Client: The target is a JAB domain-containing protein from Bacillaceae.

Target sequence: MIFLSNNNGKLKISDHALQTMLGYRQIGKKDLEAGGILVGRWILDSNDVVVDDVSTPMPNDIRKRCFFKRNQKEHQQFLLQKWIESNGTQNYLGEWHTHPEPSPTPSPHDRKEWKRIIKEITGVDRLFFIIVGTEKIKAWEVSSLNGKIITLTLMERS

Starting minibinder sequence: MLKVDVEIVEETPDKIILRVKQDPTAKAKFVFRDGEFLMVPFTSKNPENAQEYFDGMYKFIDENFN

Predicted structure:
């Protein structure tokens, strides 16, 4: 699954990361919101980005029907392990979560959290955010320069 | 066992930056949120020592601030 980034780069979601997120779709009426972090690679000498893996709900996460708050220590440990295993090539790219609606849109809370996260991070010019709906997956990019949230265009389903 | 001595590089009411004395490239940022200091997602320059650095930084924060 490939999205067009704002700077003519591509955001590629690996099949592994995609299938992991799809497994958490809120298909059932009682399914809780899920989420985690995006881990992957900034492609050298390119604007392209690959999401290699995602973290998943962990024991100390707060999960409700329309709310997900990741436990930062547990998900930071996941990031650290992926960074070690990749010998320093995989890094934090942003976050993902699910919505119970077919075609997801970010809530006011989602937008506020994304702007907070980009202000806290250093050493990157943007982050990516994915919402997994029951039928569609959508992605956004947030600039570290101005905090602007841009909806990414799905290039092609593979 | 790698000895991890942590120092404060920057401290404000809502932010702490820690560094490993033995490896000055190993920095972590913690932000105050919901009544505690929480690590901002980061990586260091030395993957071999990363687990010990992570544990040392959290231990320092938990003992001194949380």
């Amino acid at each position: 699954m490939i999205f067009l980034s704002n700077n003519n780069g591509k955001l590629k979601i690996s099949d592994h990361a995609l299938q992991t997120m799809l497994g958490y779709r809120q298909i059932g009426k009682k399914d809780l919101e899920a989420g985690g972090i995006l881990v992957g690679r900034w492609i050298l000498d390119s604007n392209d980005v690959v999401v290699d893996d995602v973290s998943t709900p962990m024991p100390n996460d707060i999960r409700k029907r329309c709310f997900f708050k990741r436990n930062q220590k547990e998900h930071q440990q996941f990031l650290l392990q992926k960074w070690i295993e990749s010998n320093g090539t995989q890094n934090y790219l942003g976050e993902w979560h699910t919505h119970p609606e077919p075609s997801p849109t970010p809530s006011p809370h989602d937008r506020k959290e994304w702007k907070r996260i980009i202000k806290e991070i250093t050493g990157v010019d943007r982050l990516f955010f994915i919402i997994v709906g029951t039928e569609k997956i959508k992605a956004w990019e947030v600039s570290s320069l101005n905090g602007k949230i841009i909806t990414l265009t799905l290039m092609e389903r593979s | 066992m790698l000895k991890v001595d942590v120092e404060i590089v920057e401290e404000t009411p809502d932010k702490i930056i820690l560094r490993v004395k033995q490896d000055p490239t190993a920095k972590a940022k913690f932000v105050f949120r919901d009544g505690e200091f929480l690590m901002v997602p980061f990586t260091s320059k030395n993957p071999e020592n990363a687990q010990e650095y992570f544990d040392g930084m959290y231990k320092f924060i938990d003992e001194n601030f949380n």

Consultant: Every structure and binding outcome here comes from computation, not measurement.

Client: What do Lys29→Glu and Val40→Glu do in the binder's third and fourth strands?

Consultant: Lys29 hydrogen-bonds to the backbone of target Glu120, and Val40 rests against target Glu120 and Ile121. The pair ranks worse than the start, with no reliable bound structure. Added negative charge near Glu120 may contribute.

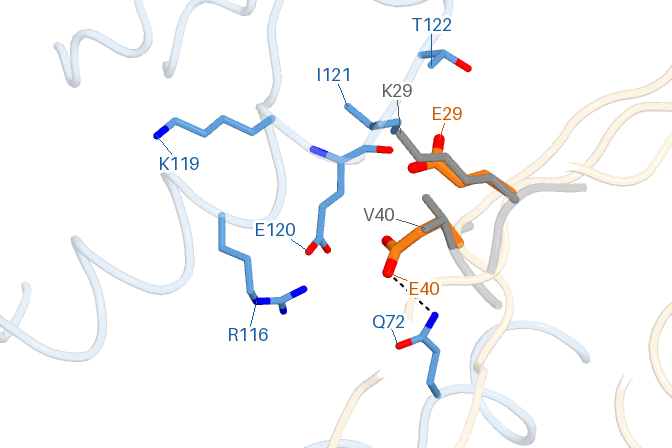
Val40→Glu and Lys29→Glu near target Glu120 and Ile121, with old side chains gray, new ones orange and target residues blue. Dashes in these pictures mark polar contacts in a single prediction; the text follows the consensus of the predictions, so the two can differ.

Client: What about Phe42→Asn, Thr43→Ser and Phe54→Ser?

Consultant: In the fourth strand, Phe42's backbone hydrogen-bonds to target Gln76, while Thr43 touches target Trp83 and hydrogen-bonds to Asn91. Phe54, in the binder's helix, covers target Gln76, Gln77 and Leu80. Predicted binding is weaker and the placement uncertain, possibly because all three mutations remove nonpolar surface.

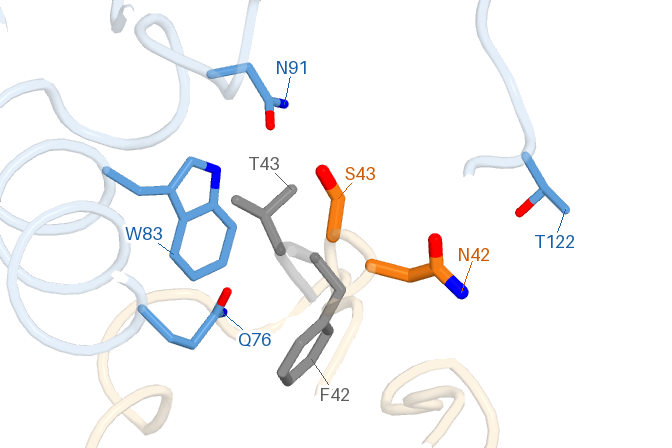
Thr43→Ser and Phe42→Asn, overlaid on the earlier pose, near target Gln76, Trp83 and Asn91.

Client: And Arg33→Phe, Phe54→His and Tyr58→Phe?

Consultant: Arg33, in the third strand, hydrogen-bonds to target Gln72 and forms a salt bridge with Glu120, close to the target's like-charged Arg116. Phe54 lies on the target's Leu80 patch, and Tyr58 on its Lys73. This step is computed to be unfavorable, and no trustworthy structure shows why.

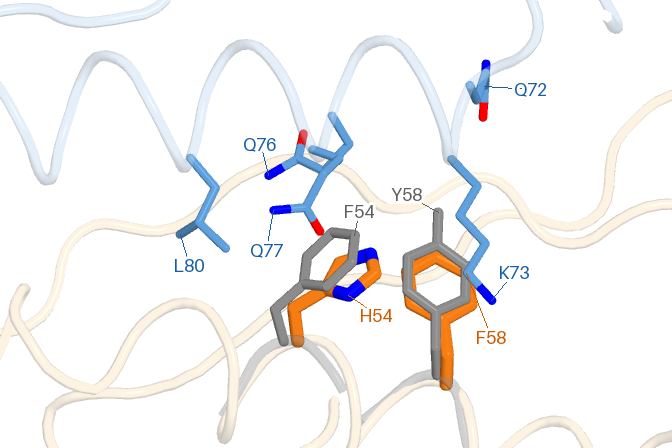
Phe54→His and Tyr58→Phe, overlaid on the earlier pose, near target Lys73, Gln76 and Leu80.

Client: How do Lys29→Ala, Arg33→His and Ala50→Tyr fare?

Consultant: Lys29 and Arg33 both hold target Glu120, and the binder's helical Ala50 nestles among target Leu80, Trp83 and Ile84. The predicted effect is negative. The new contacts are uncertain, but lost polar bonds or crowding by tyrosine could be responsible.

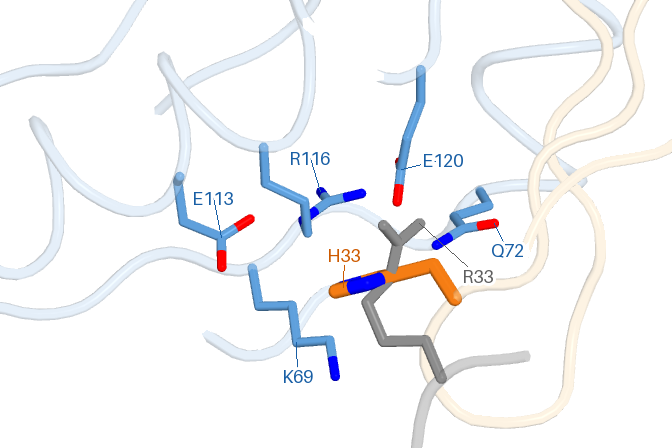
Arg33→His near target Gln72, Arg116 and Glu120.

Client: What does Tyr58→Phe do alone?

Consultant: Tyr58 leans from the helix onto target Lys73. Removing its hydroxyl is predicted to be harmful and leaves no dependable pose. A polar tip may suit the lysine, though the original contact doesn't establish that.

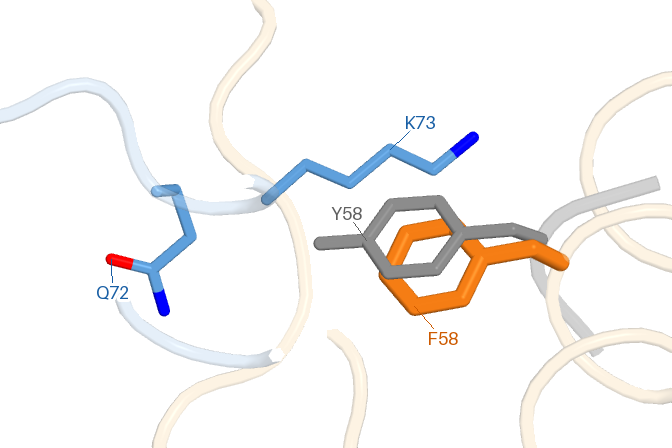
Tyr58→Phe near target Gln72 and Lys73.

Client: And Lys29→Ile alone?

Consultant: Lys29 donates a hydrogen bond to the backbone of target Glu120. The variant ranks worse and cannot be placed reliably. Isoleucine's side chain cannot supply that bond, which the starting design may depend on.

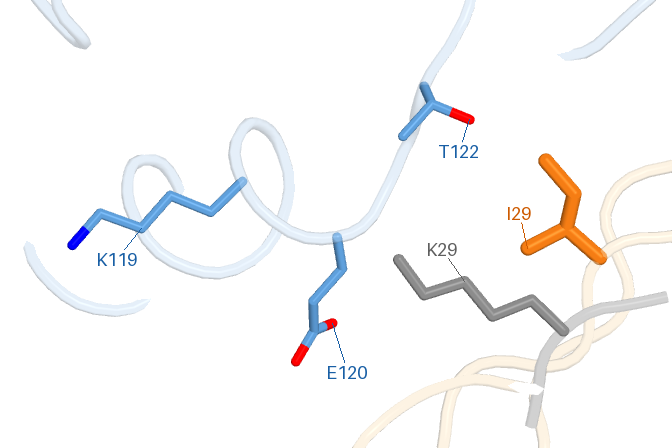
Lys29→Ile near target Lys119, Glu120 and Thr122.

Client: What happens with Val31→Ala, Phe42→Ile and Gln51→Ser?

Consultant: Val31, in the third strand, touches target Glu120, and Phe42's backbone bonds to target Gln76. From the helix, Gln51 hydrogen-bonds to target Gln77 and touches Leu80. Predicted binding is weaker, with the geometry unresolved. The smaller side chains may fall short of the target.

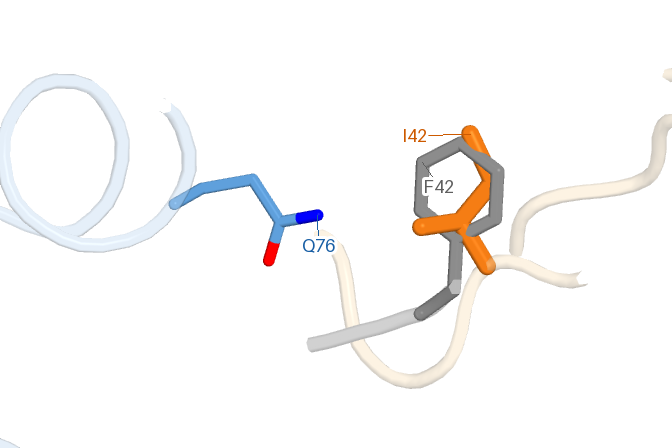
Phe42→Ile, overlaid on the earlier pose, near target Gln76.

Client: What about Arg33→Tyr, Asn46→Asp and Ala50→Arg?

Consultant: Arg33 links target Gln72 and Glu120, the binder's loop residue Asn46 grazes target Trp83, and Ala50 faces the nonpolar patch around that tryptophan. The combination is computed to be unfavorable. No clear pose emerges, but a long, charged arginine plausibly fits that patch poorly.

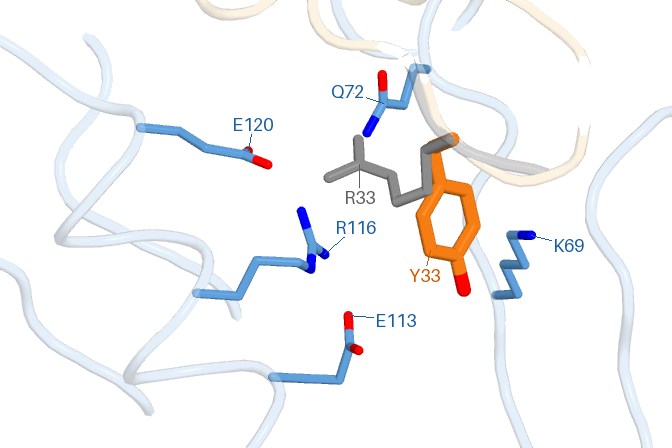
Arg33→Tyr, overlaid on the earlier pose, near target Gln72, Arg116 and Glu120.

Client: How does Thr43→Ser do by itself?

Consultant: Thr43 sits against target Trp83 and Asn91, hydrogen-bonding to the latter. The predicted effect is negative, with no settled placement. Serine keeps the hydroxyl, so threonine's methyl group probably helps through packing or strand stability.

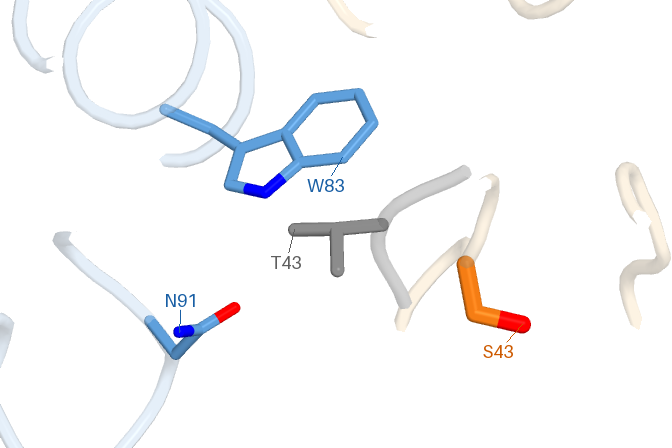
Thr43→Ser near target Trp83 and Asn91.

Client: And Val40→Leu together with Thr43→Ser?

Consultant: Val40 meets target Glu120 and Ile121, and Thr43 meets target Trp83 and Asn91. This ranks worse, again without a reliable structure. The serine alone is already unfavorable, so leucine's effect is unclear. The start remains the running best.

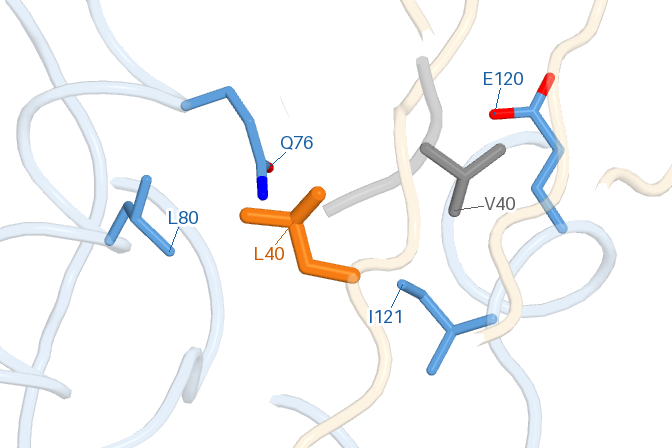
Val40→Leu, overlaid on the earlier pose, near target Glu120 and Ile121.

Client: What does Pro47→Thr do?

Consultant: Pro47, in the loop before the binder's helix, touches target Trp83. The mutation ranks better and gives the new running best. Thr47 keeps that contact and also reaches target Ile84 and Asn87. Its small, partly polar side chain may suit this mixed surface, or losing proline may let the loop settle.

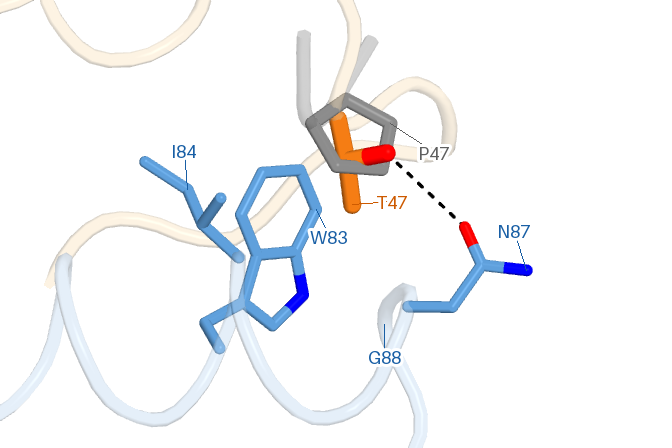
Pro47→Thr near target Trp83, Ile84 and Asn87.

Client: From there, what about Leu38→Val, Pro41→Ile and Asn46→Thr?

Consultant: In the fourth strand, Leu38 touches target Gln72 and Pro41 touches target Tyr92, while Asn46 brushes target Trp83 from the loop. Predicted binding is much stronger, and all three mutations carry forward.

Val38 makes a backbone hydrogen bond to target Gln72, Ile41 lies against target Glu120 and Ile121, and Thr46 still only brushes the tryptophan. Binder Lys29 and Glu36 take over salt bridges to target Glu120 and Lys69 from binder Arg33 and Asp34. Target Gln72 loses its bond to Arg33 but gains contact with binder Phe37. Valine and isoleucine favor strands whereas proline disrupts them, so a more regular strand is a plausible cause, though no mutation is isolated.

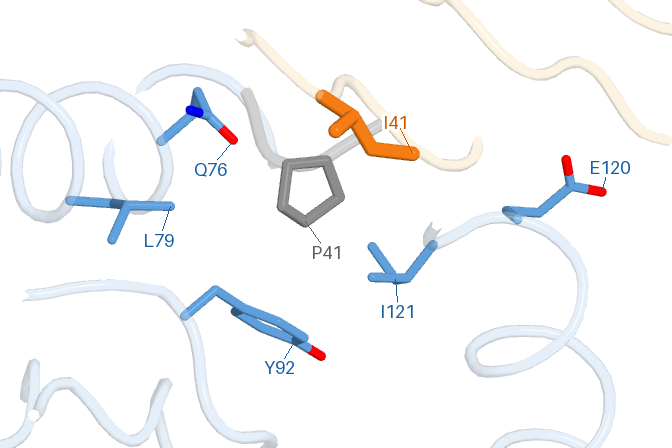
Pro41→Ile near target Tyr92, Glu120 and Ile121.

Client: How about Lys29→Glu, Arg33→Glu and Phe42→Tyr?

Consultant: At this point Lys29 pairs with target Glu120, Arg33 pairs with target Glu113, and Phe42 covers target Leu80 and Trp83. The predicted effect is neutral, so the running best stands. Tyr42 keeps the ring's contacts, Glu29 sits near the like-charged Glu120, and Glu33 hardly reaches the target. A new salt bridge from binder Lys15 to target Glu120 may compensate.

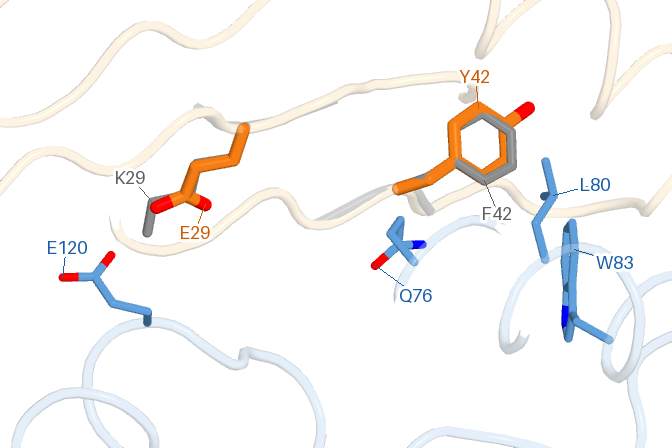
Phe42→Tyr and Lys29→Glu near target Leu80, Trp83 and Glu120.

Client: And Val9→Leu, Glu52→Asp and Phe54→Trp?

Consultant: Val9 in the first strand and Glu52 in the helix make no lasting target contact, while Phe54 rests on target Gln76 and Leu80. The step ranks about the same and is not kept. Leu9 and Asp52 stay off the interface, and Trp54 covers the same residues, suggesting room for a larger ring.

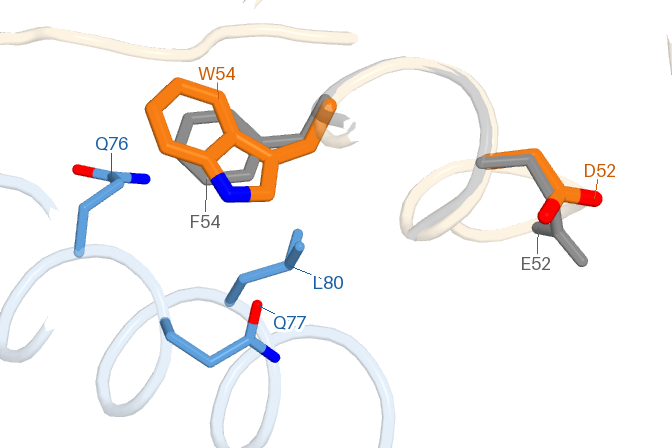
Phe54→Trp and Glu52→Asp, shown with target Gln76, Gln77 and Leu80.

Client: What comes of Lys27→Arg, Phe54→Tyr and Tyr58→Gln?

Consultant: Lys27, in the third strand, has no regular target partner. Phe54 meets target Gln76 and Leu80, and Tyr58 meets target Lys73. The set is predicted to be harmless but is not adopted. The replacements keep those contacts, and binder Asp62 gains a salt bridge to Lys73, perhaps offsetting lost backbone bonds to target Gln72.

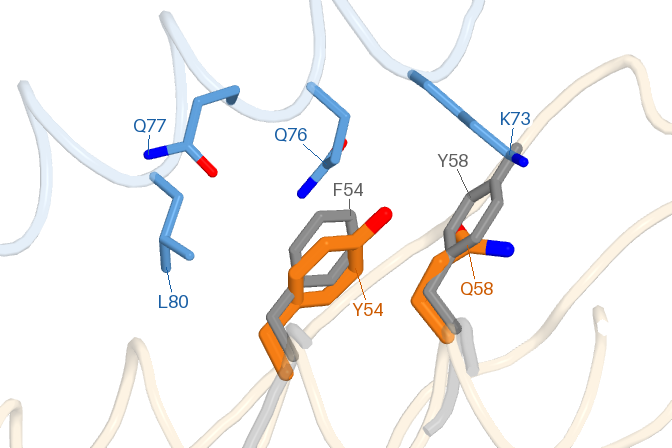
Phe54→Tyr and Tyr58→Gln near target Lys73, Gln76 and Leu80.

Client: What about Ile41→Tyr and Ser44→Ala?

Consultant: Ile41 lies against target Glu120 and Ile121, and the loop's Ser44 against target Trp83. The pair is computed to be favorable and joins the running best. Tyr41 hydrogen-bonds to target Thr122, while Ala44 only skims the tryptophan. Binder Arg33 and Asp34 recover their original polar bonds as binder Lys29 and Glu36 lose their salt bridges. Tyrosine's reach and hydroxyl may explain the gain, although alanine could contribute.

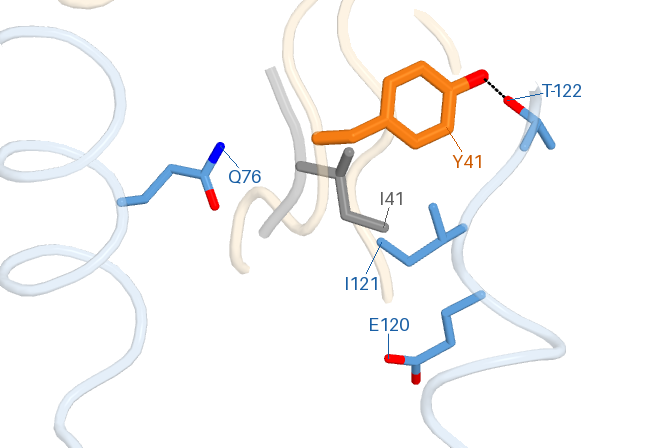
Ile41→Tyr near target Glu120, Ile121 and Thr122.

Client: And Thr47→His with Tyr58→Gln?

Consultant: Thr47 contacts target Trp83, Ile84 and Asn87, and Tyr58 contacts target Lys73. This step ranks far worse. His47 misses Ile84, Gln58 scarcely reaches Lys73, binder Phe54 loses some packing, and Tyr41's bond to target Thr122 disappears. Since Gln58 is tolerated in an earlier combination, the bulkier histidine is the likelier cause, but that remains an inference.

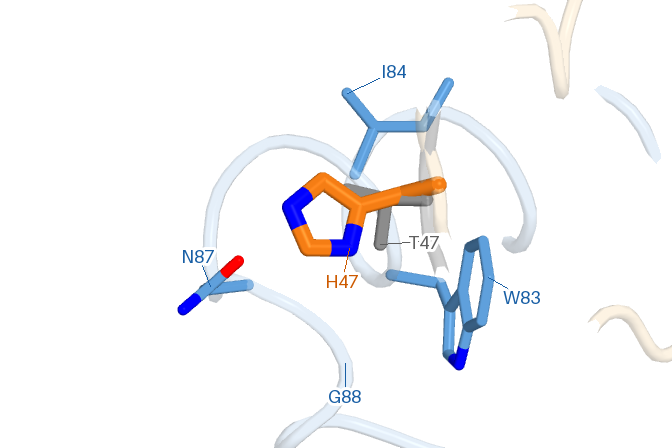
Thr47→His near target Trp83, Ile84 and Asn87.

Client: How do Val4→Ile and Phe60→Tyr fare?

Consultant: Neither Val4, in a loop, nor Phe60, in the helix, consistently touches the target. Predicted binding is essentially unchanged, probably because their replacements don't either. The running best stays.

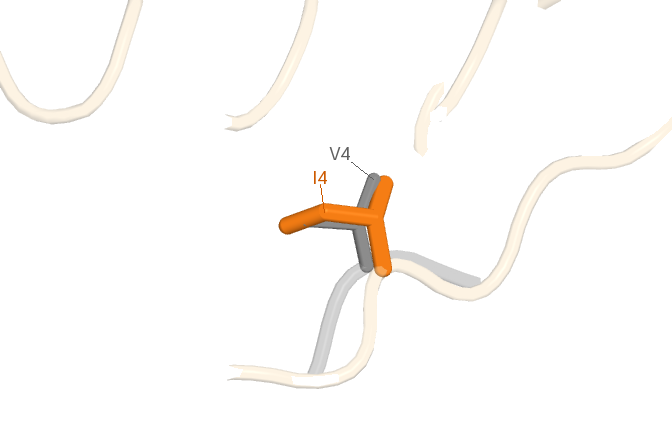
Val4→Ile, with no target residue close enough to draw.

Client: What do Met39→Leu and Ala44→Val do?

Consultant: Met39, in the fourth strand, makes a backbone hydrogen bond to target Gln72 and lies along target Gln76. Ala44 skims target Trp83. The predicted effect is strongly negative. Leu39 keeps Gln76 but loses the backbone bond, and Val44 presses on Trp83. Binder Lys29, Arg33 and Tyr41 also lose hydrogen bonds, so either branched replacement may be nudging the sheet out of position.

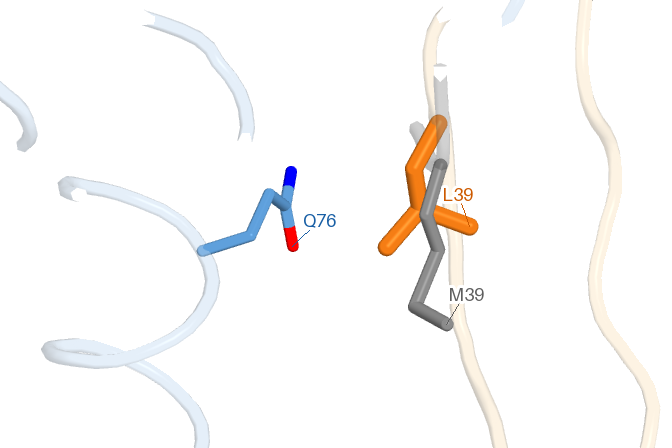
Met39→Leu near target Gln76.

Client: Which design ranks best overall?

Consultant: The one carrying Leu38→Val, Pro41→Tyr, Ser44→Ala, Asn46→Thr and Pro47→Thr. It ranks far better than the start, and its interface is predicted with confidence.

Its sequence: MLKVDVEIVEETPDKIILRVKQDPTAKAKFVFRDGEFVMVYFTAKTTENAQEYFDGMYKFIDENFN

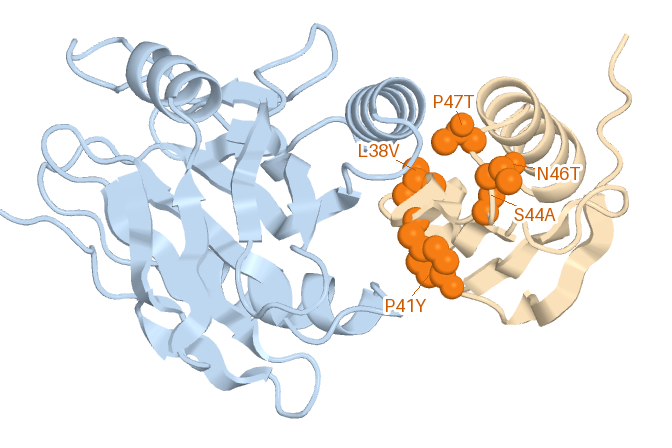
The whole final complex, with the target pale blue, the binder pale orange and side chains that differ from the start as orange spheres.

Client: What does this target want from a binder?

Consultant: The predictions favor a fourth strand with valine at 38, methionine at 39 and valine at 40, lying along target Gln72, Gln76 and Glu120, followed by tyrosine rather than proline at 41 to reach target Thr122. The target's Leu80, Trp83 and Ile84 patch suits aromatic rings at binder positions 42 and 54, with small residues at 44, 47 and 50. Thr47 has the clearest individual support.

Around these, binder Lys29, Arg33, Asp34 and Gln51 supply polar bonds, and Tyr58 rests on target Lys73. The charges at 29 and 33 appear more negotiable once the strand and loop have changed.

The predictions argue against Ile29, Ser43 and Phe58, each unfavorable alone in the starting design. More tentatively, since these come only in combinations, they discourage leucine at 39, small polar residues at 42 and 54, and extra bulk at 44, 47 or 50.